# Mutational analysis of a minibinder against a DUF2141 protein

The target was a DUF2141 domain-containing protein from Caulobacteraceae.

Target sequence: MLKTLSLAVAMTLSATGAAAAELTLEFPEVGGGGQVSIAVFDNGEGWLRRTRPVWAETRAVGAGPIRVTRDLPPGAYAVMAYHDRNANGRLDTLPVGLPTEAYGFSNNSRGLFGPPAWRQAAFQLTGSGARQLIRLR

Starting binder sequence: DDEVEEAIEAMMRMLKRMMKVILKIKRRRSGDEDDEEEEEEEEVEEALEGIDDETLDILIEELNRLYINFWFLLFIRRNS

All structures and binding effects were computed, and would need to be confirmed by experiment.

## Variant 1

Mutating binder asparagine 69 to methionine was predicted to weaken binding relative to the starting design, the initial reference. Asn69, in helix 3, had touched target Pro99, Thr100 and Glu101 and hydrogen-bonded to the Glu101 backbone. Losing that bond may explain the result, although the variant could not be placed reliably.

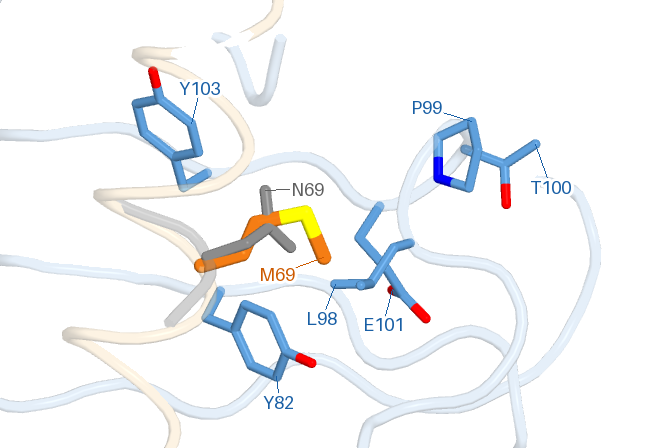
Asparagine 69 to methionine (old side chain gray, new orange), with target Pro99, Thr100 and Glu101 in blue. Only one of the repeated predictions is pictured each time, with dashes for its possible hydrogen bonds; some don't hold up in repeat predictions, and the text doesn't count them.

## Variant 2

Together, valine 4 to threonine, isoleucine 68 to valine, asparagine 69 to tryptophan and phenylalanine 72 to lysine ranked far worse. Binder Phe72 had rested against target Met80, Ala81, Tyr82, Tyr103 and Phe105. A charge probably suited this hydrophobic patch poorly, but the binding mode was uncertain and no mutation was isolated.

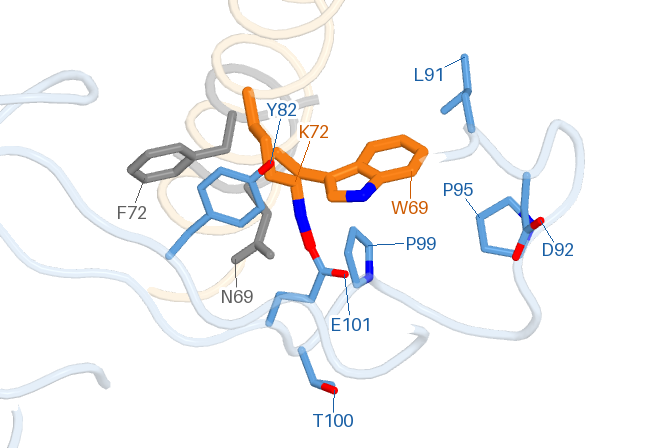
Asparagine 69 to tryptophan and phenylalanine 72 to lysine, with target Tyr82, Pro99 and Glu101.

## Variant 3

Changing lysine 16 to alanine left predicted affinity about the same and was not retained. Both side chains reached target Phe113 from helix 1, suggesting that lysine's length and charge added little.

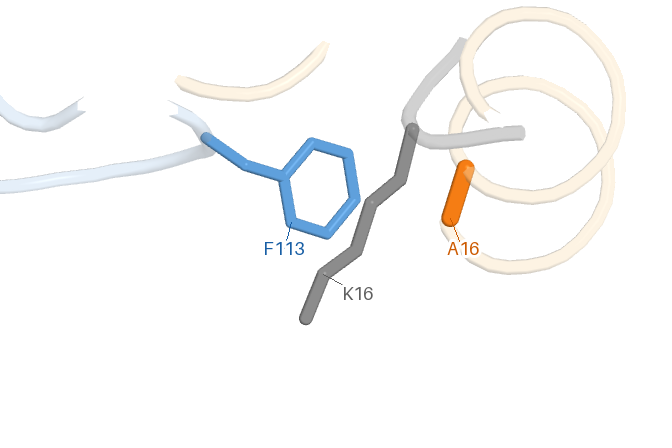
Lysine 16 to alanine, with target Phe113.

## Variant 4

Predicted affinity was much lower with valine 4 to threonine, asparagine 69 to tyrosine and phenylalanine 72 to asparagine. No dependable complex emerged. A small polar residue at binder position 72 plausibly sacrificed aromatic packing, though replacing Val4, previously against target Leu91, Asp92 and Thr93, could also have contributed.

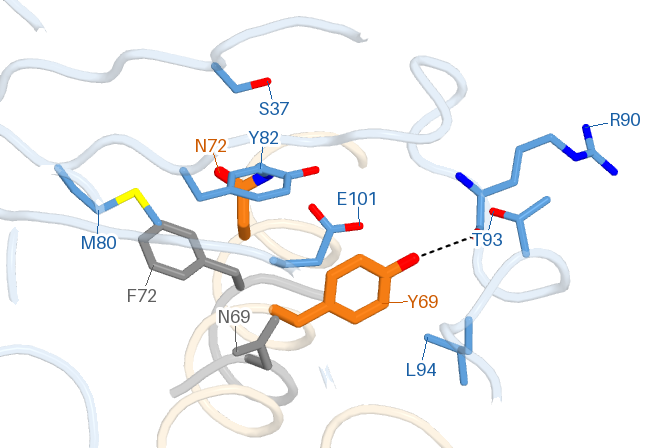
Asparagine 69 to tyrosine and phenylalanine 72 to asparagine, with target Met80, Tyr82 and Glu101.

## Variant 5

Phenylalanine 70 to tryptophan, phenylalanine 72 to serine and phenylalanine 75 to glutamate were jointly expected to hurt binding greatly. Binder Phe70 had contacted target Pro99, and Phe75 had covered target Ala39, Phe41 and Arg50. Placement was unreliable, possibly because helix 3 had lost much of its hydrophobic face.

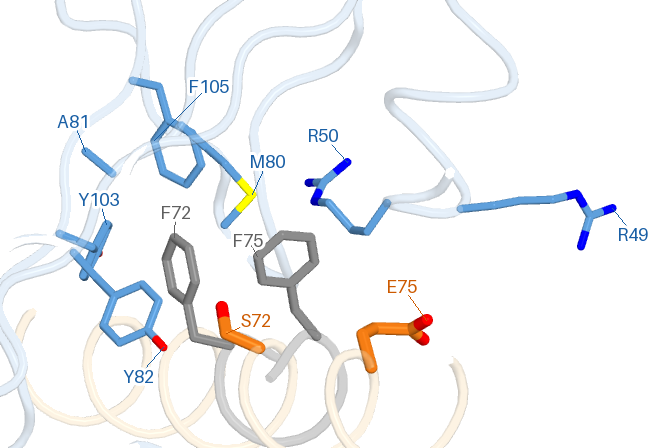
Phenylalanine 72 to serine and phenylalanine 75 to glutamate, with target Arg50, Met80 and Tyr103.

## Variant 6

Combining methionine 19 to phenylalanine, leucine 66 to methionine and tyrosine 67 to glutamine was predicted to strengthen binding, giving a new reference. Binder Phe19 reached target Leu112 as well as Phe113. Met66 kept target Leu98 but lost Pro99, while Gln67 preserved contact with target Phe113 and Gly114.

Binder Leu15, Leu63 and Asn64 also gathered around Phe113. Better enclosure of that ring may have outweighed the loss of its contact with binder Leu23 and of Asn64's hydrogen bonds to the target backbone.

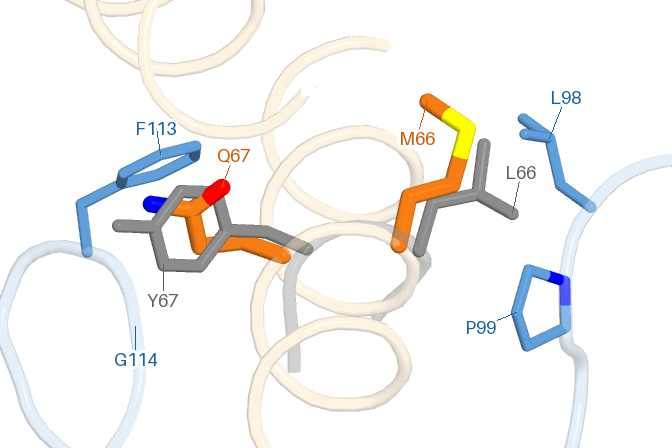
Tyrosine 67 to glutamine and leucine 66 to methionine, with target Leu98, Pro99, Phe113 and Gly114.

## Variant 7

Asparagine 69 to methionine, applied to this reference, ranked better and was carried forward. Binder Asn69 had by now touched only target Pro99, whereas Met69 lay against target Leu91, Glu101 and Tyr103. Unlike in variant 1, there was no hydrogen bond to surrender, which may explain why the same mutation had the opposite effect.

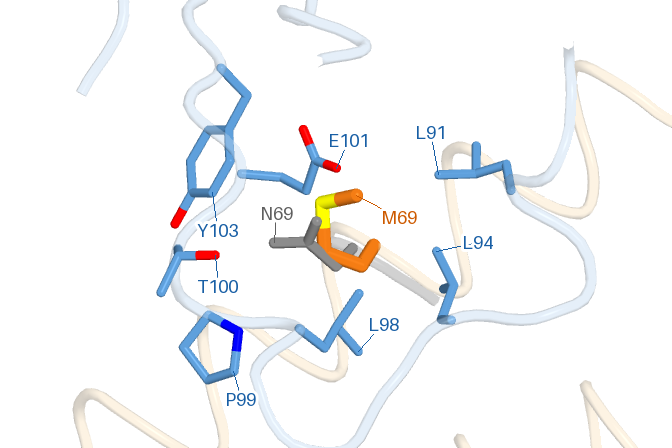
Asparagine 69 to methionine, with target Leu91, Pro99, Glu101 and Tyr103.

## Variant 8

Phenylalanine 72 to leucine, leucine 74 to glycine, phenylalanine 75 to tyrosine and isoleucine 76 to phenylalanine were predicted to diminish binding sharply. The binder shifted: Leu72 lost target Ala81 and Tyr82, Tyr75 lost target Phe41, and Gly74 only grazed target Arg50. Broader packing by Phe76 apparently could not compensate, and glycine may have destabilized the helix.

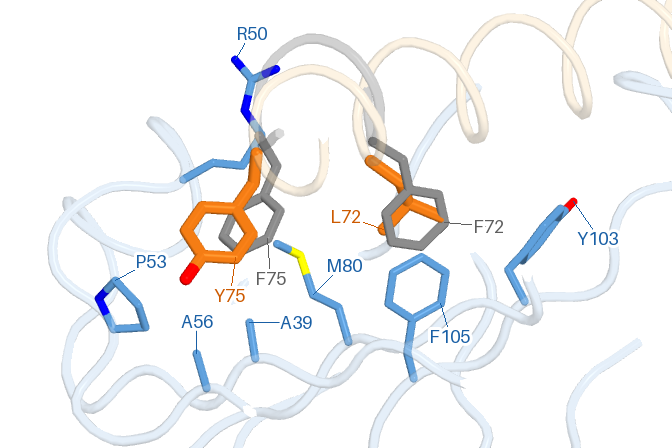
Phenylalanine 75 to tyrosine and phenylalanine 72 to leucine, with target Arg50, Met80 and Phe105.

## Variant 9

A variant carrying leucine 63 to phenylalanine, isoleucine 68 to methionine and phenylalanine 75 to valine ranked far worse. Binder Leu63 had adjoined target Phe113, and Ile68 had fitted against target Tyr103, Phe105, Gly114 and Pro115. Reshaping these side chains while shrinking residue 75 may have spoiled the fit, but no trustworthy structure was available to show this.

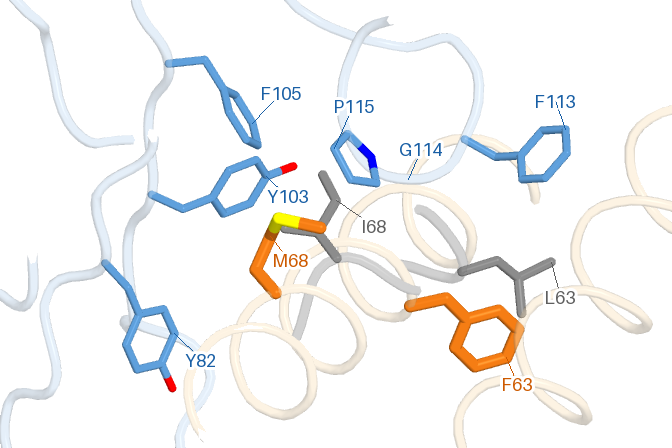
Isoleucine 68 to methionine and leucine 63 to phenylalanine, with target Tyr103, Phe105 and Phe113.

## Variant 10

On its own, phenylalanine 75 to leucine was predicted to weaken binding. Binder Leu75 retained target Phe41, Arg50 and Met80 but no longer reached Ala39 or Pro53. In this background, the broader ring seemed to fill the site better.

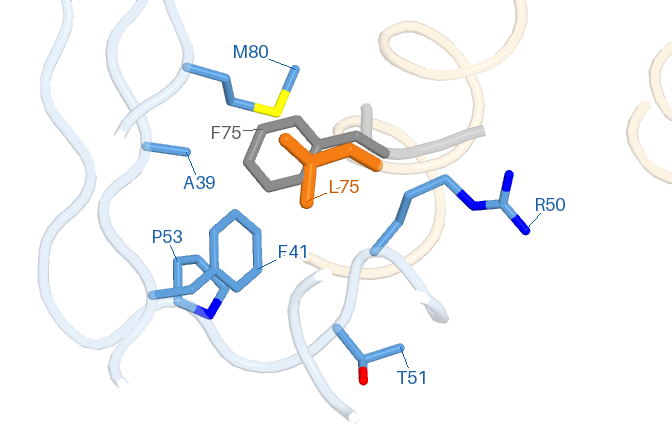
Phenylalanine 75 to leucine, with target Ala39, Phe41, Arg50 and Pro53.

## Variant 11

With glutamate 62 to isoleucine, asparagine 64 to serine, isoleucine 68 to valine and tryptophan 71 to serine, predicted affinity was higher, and this became the reference. Binder Ser64 kept the contact with target Phe113 and a hydrogen bond to the Gly114 backbone, and Val68 kept its predecessor's partners. Ile62 made no persistent contact. Trp71 had leaned on target Arg50, Met80, Phe105 and Pro115, whereas Ser71 merely brushed Arg50 and Pro115. The contacts did not explain the gain.

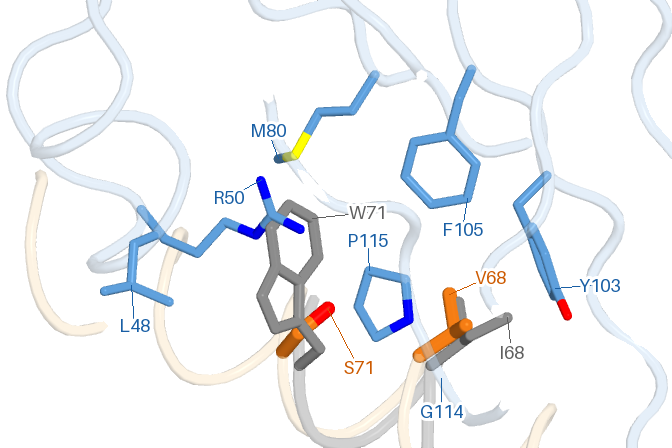
Isoleucine 68 to valine and tryptophan 71 to serine, with target Arg50, Phe105 and Pro115.

## Variant 12

Leucine 15 to arginine, leucine 73 to methionine, phenylalanine 75 to valine and isoleucine 76 to methionine were expected to hurt binding severely. Binder Met73 gained contacts along the target loop from Leu91 to Pro95. However, Val75 lost target Ala39, Pro53 and Met80, Phe72 lost target Tyr103 and Phe105, and Arg15 scarcely reached target Phe113. The new loop contacts seemed a poor exchange for central packing.

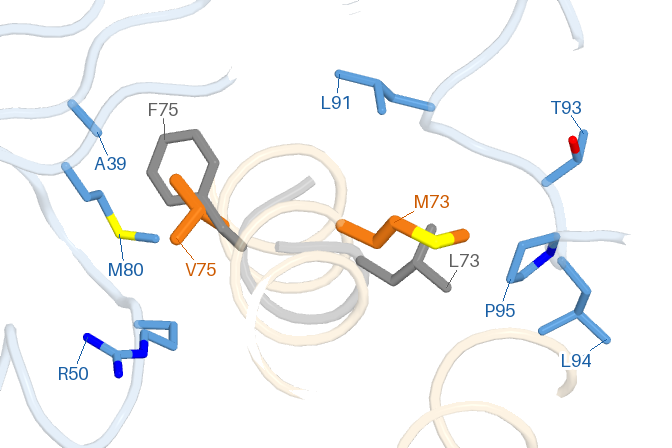
Phenylalanine 75 to valine and leucine 73 to methionine, with target Arg50, Leu91 and Leu94.

## Variant 13

Isoleucine 25 to valine, glutamate 49 to lysine and phenylalanine 75 to leucine ranked about level with the reference and were not kept. Binder positions 25 and 49 had no lasting target contacts, and Leu75 touched only target Ala39 and Arg50. New interactions, including a hydrogen bond from binder Ser71 to Arg50, may have offset the cost seen in variant 10.

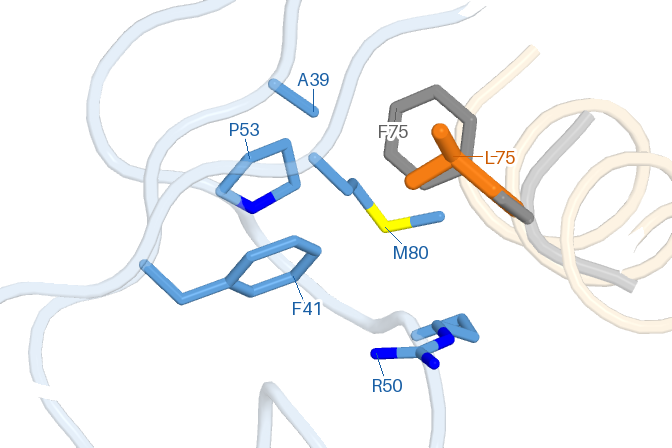
Phenylalanine 75 to leucine, with target Ala39, Arg50 and Met80.

## Variant 14

Leucine 15 to methionine, phenylalanine 19 to glutamate and asparagine 79 to lysine gave much lower predicted affinity and an uncertain binding mode. Binder Leu15 and Phe19 had both contacted target Phe113, while Asn79 had hydrogen-bonded to the backbone of target Arg50 and Arg52. Placing a carboxylate beside the ring and losing those bonds were both plausible causes.

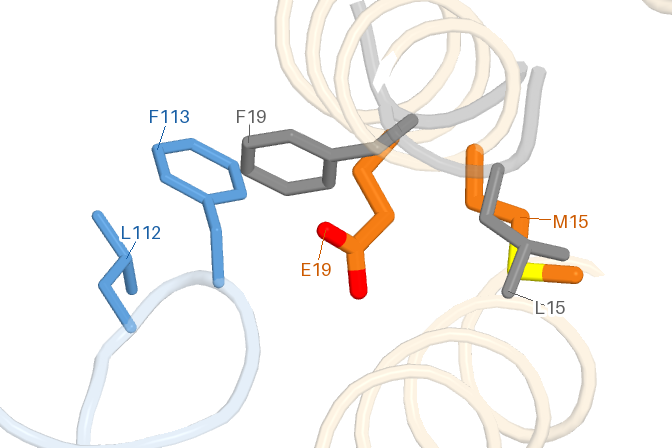
Phenylalanine 19 to glutamate and leucine 15 to methionine, with target Leu112 and Phe113.

## Variant 15

Valine 4 to glutamate, methionine 14 to arginine and isoleucine 76 to alanine left predicted binding essentially unchanged, so the reference stood. Binder positions 4 and 14 lacked stable target contacts, and Ile76 had only skimmed target Tyr82, so there was probably little to lose.

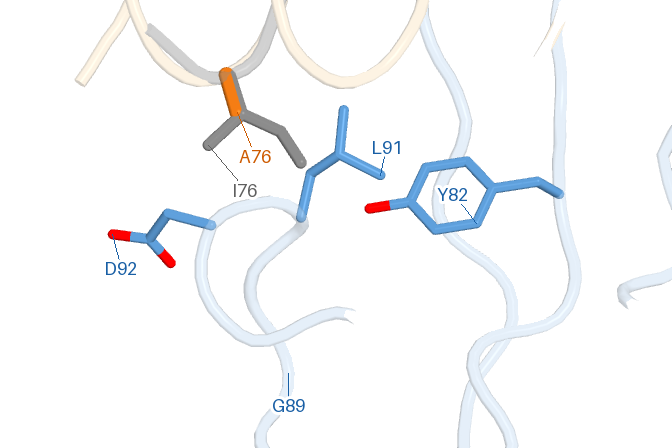
Isoleucine 76 to alanine, with target Tyr82 and Leu91.

## Variant 16

Lysine 16 to arginine, arginine 65 to aspartate and arginine 78 to tyrosine were predicted to diminish binding. Binder Arg65 had contacted target Pro99 and Tyr103 and hydrogen-bonded to the backbone of Glu101 and Arg137, whereas Asp65 only bonded to Tyr103. Tyr78 kept target Thr51 but lost the bond to the Arg49 backbone, and binder residue 16 remained marginal. The salt bridge from binder Glu61 to target Arg110 also disappeared. These polar losses likely contributed to the decline.

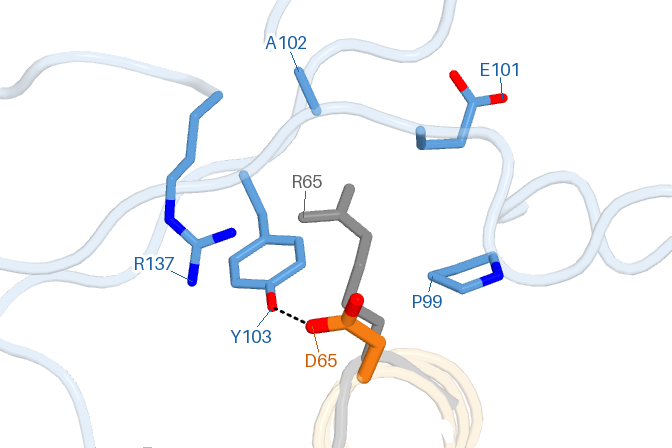
Arginine 65 to aspartate, with target Glu101, Tyr103 and Arg137.

## Final design and target preferences

The best design was variant 11, which included the mutations of variants 6 and 7 and ranked far better than the start.

Final binder sequence: DDEVEEAIEAMMRMLKRMFKVILKIKRRRSGDEDDEEEEEEEEVEEALEGIDDETLDILIEILSRMQVMFSFLLFIRRNS

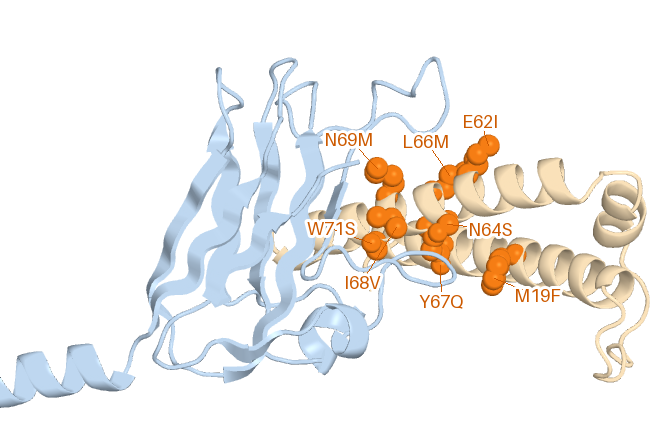
The final complex, with the target pale blue, the binder pale orange and side chains differing from the start as orange spheres.

The predictions favored a hydrophobic face on binder helix 3. Phe72 lay against target Met80, Tyr82, Tyr103 and Phe105, with compact Val68 alongside, and Phe75 lay against target Ala39, Phe41, Arg50, Pro53 and Met80. They also favored surrounding target Phe113 with nonpolar binder residues Leu15, Phe19 and Leu63, supported by Ser64 and Gln67. Methionine was preferred at binder position 69 only in a background where asparagine had lost its hydrogen bond.

Around this core, the favored design used Ser64, Arg65, Arg78 and Asn79 to hydrogen-bond to the target backbone, and Glu61 to pair with target Arg110. Binder positions 71 and 76 did not appear to need bulk.

The predictions argued against replacing binder Phe72, putting charges at positions 15 or 19, or removing the arginines at 65 and 78, although this evidence came from combined mutations. At position 75, leucine was at best tolerated, and phenylalanine remained the favored side chain.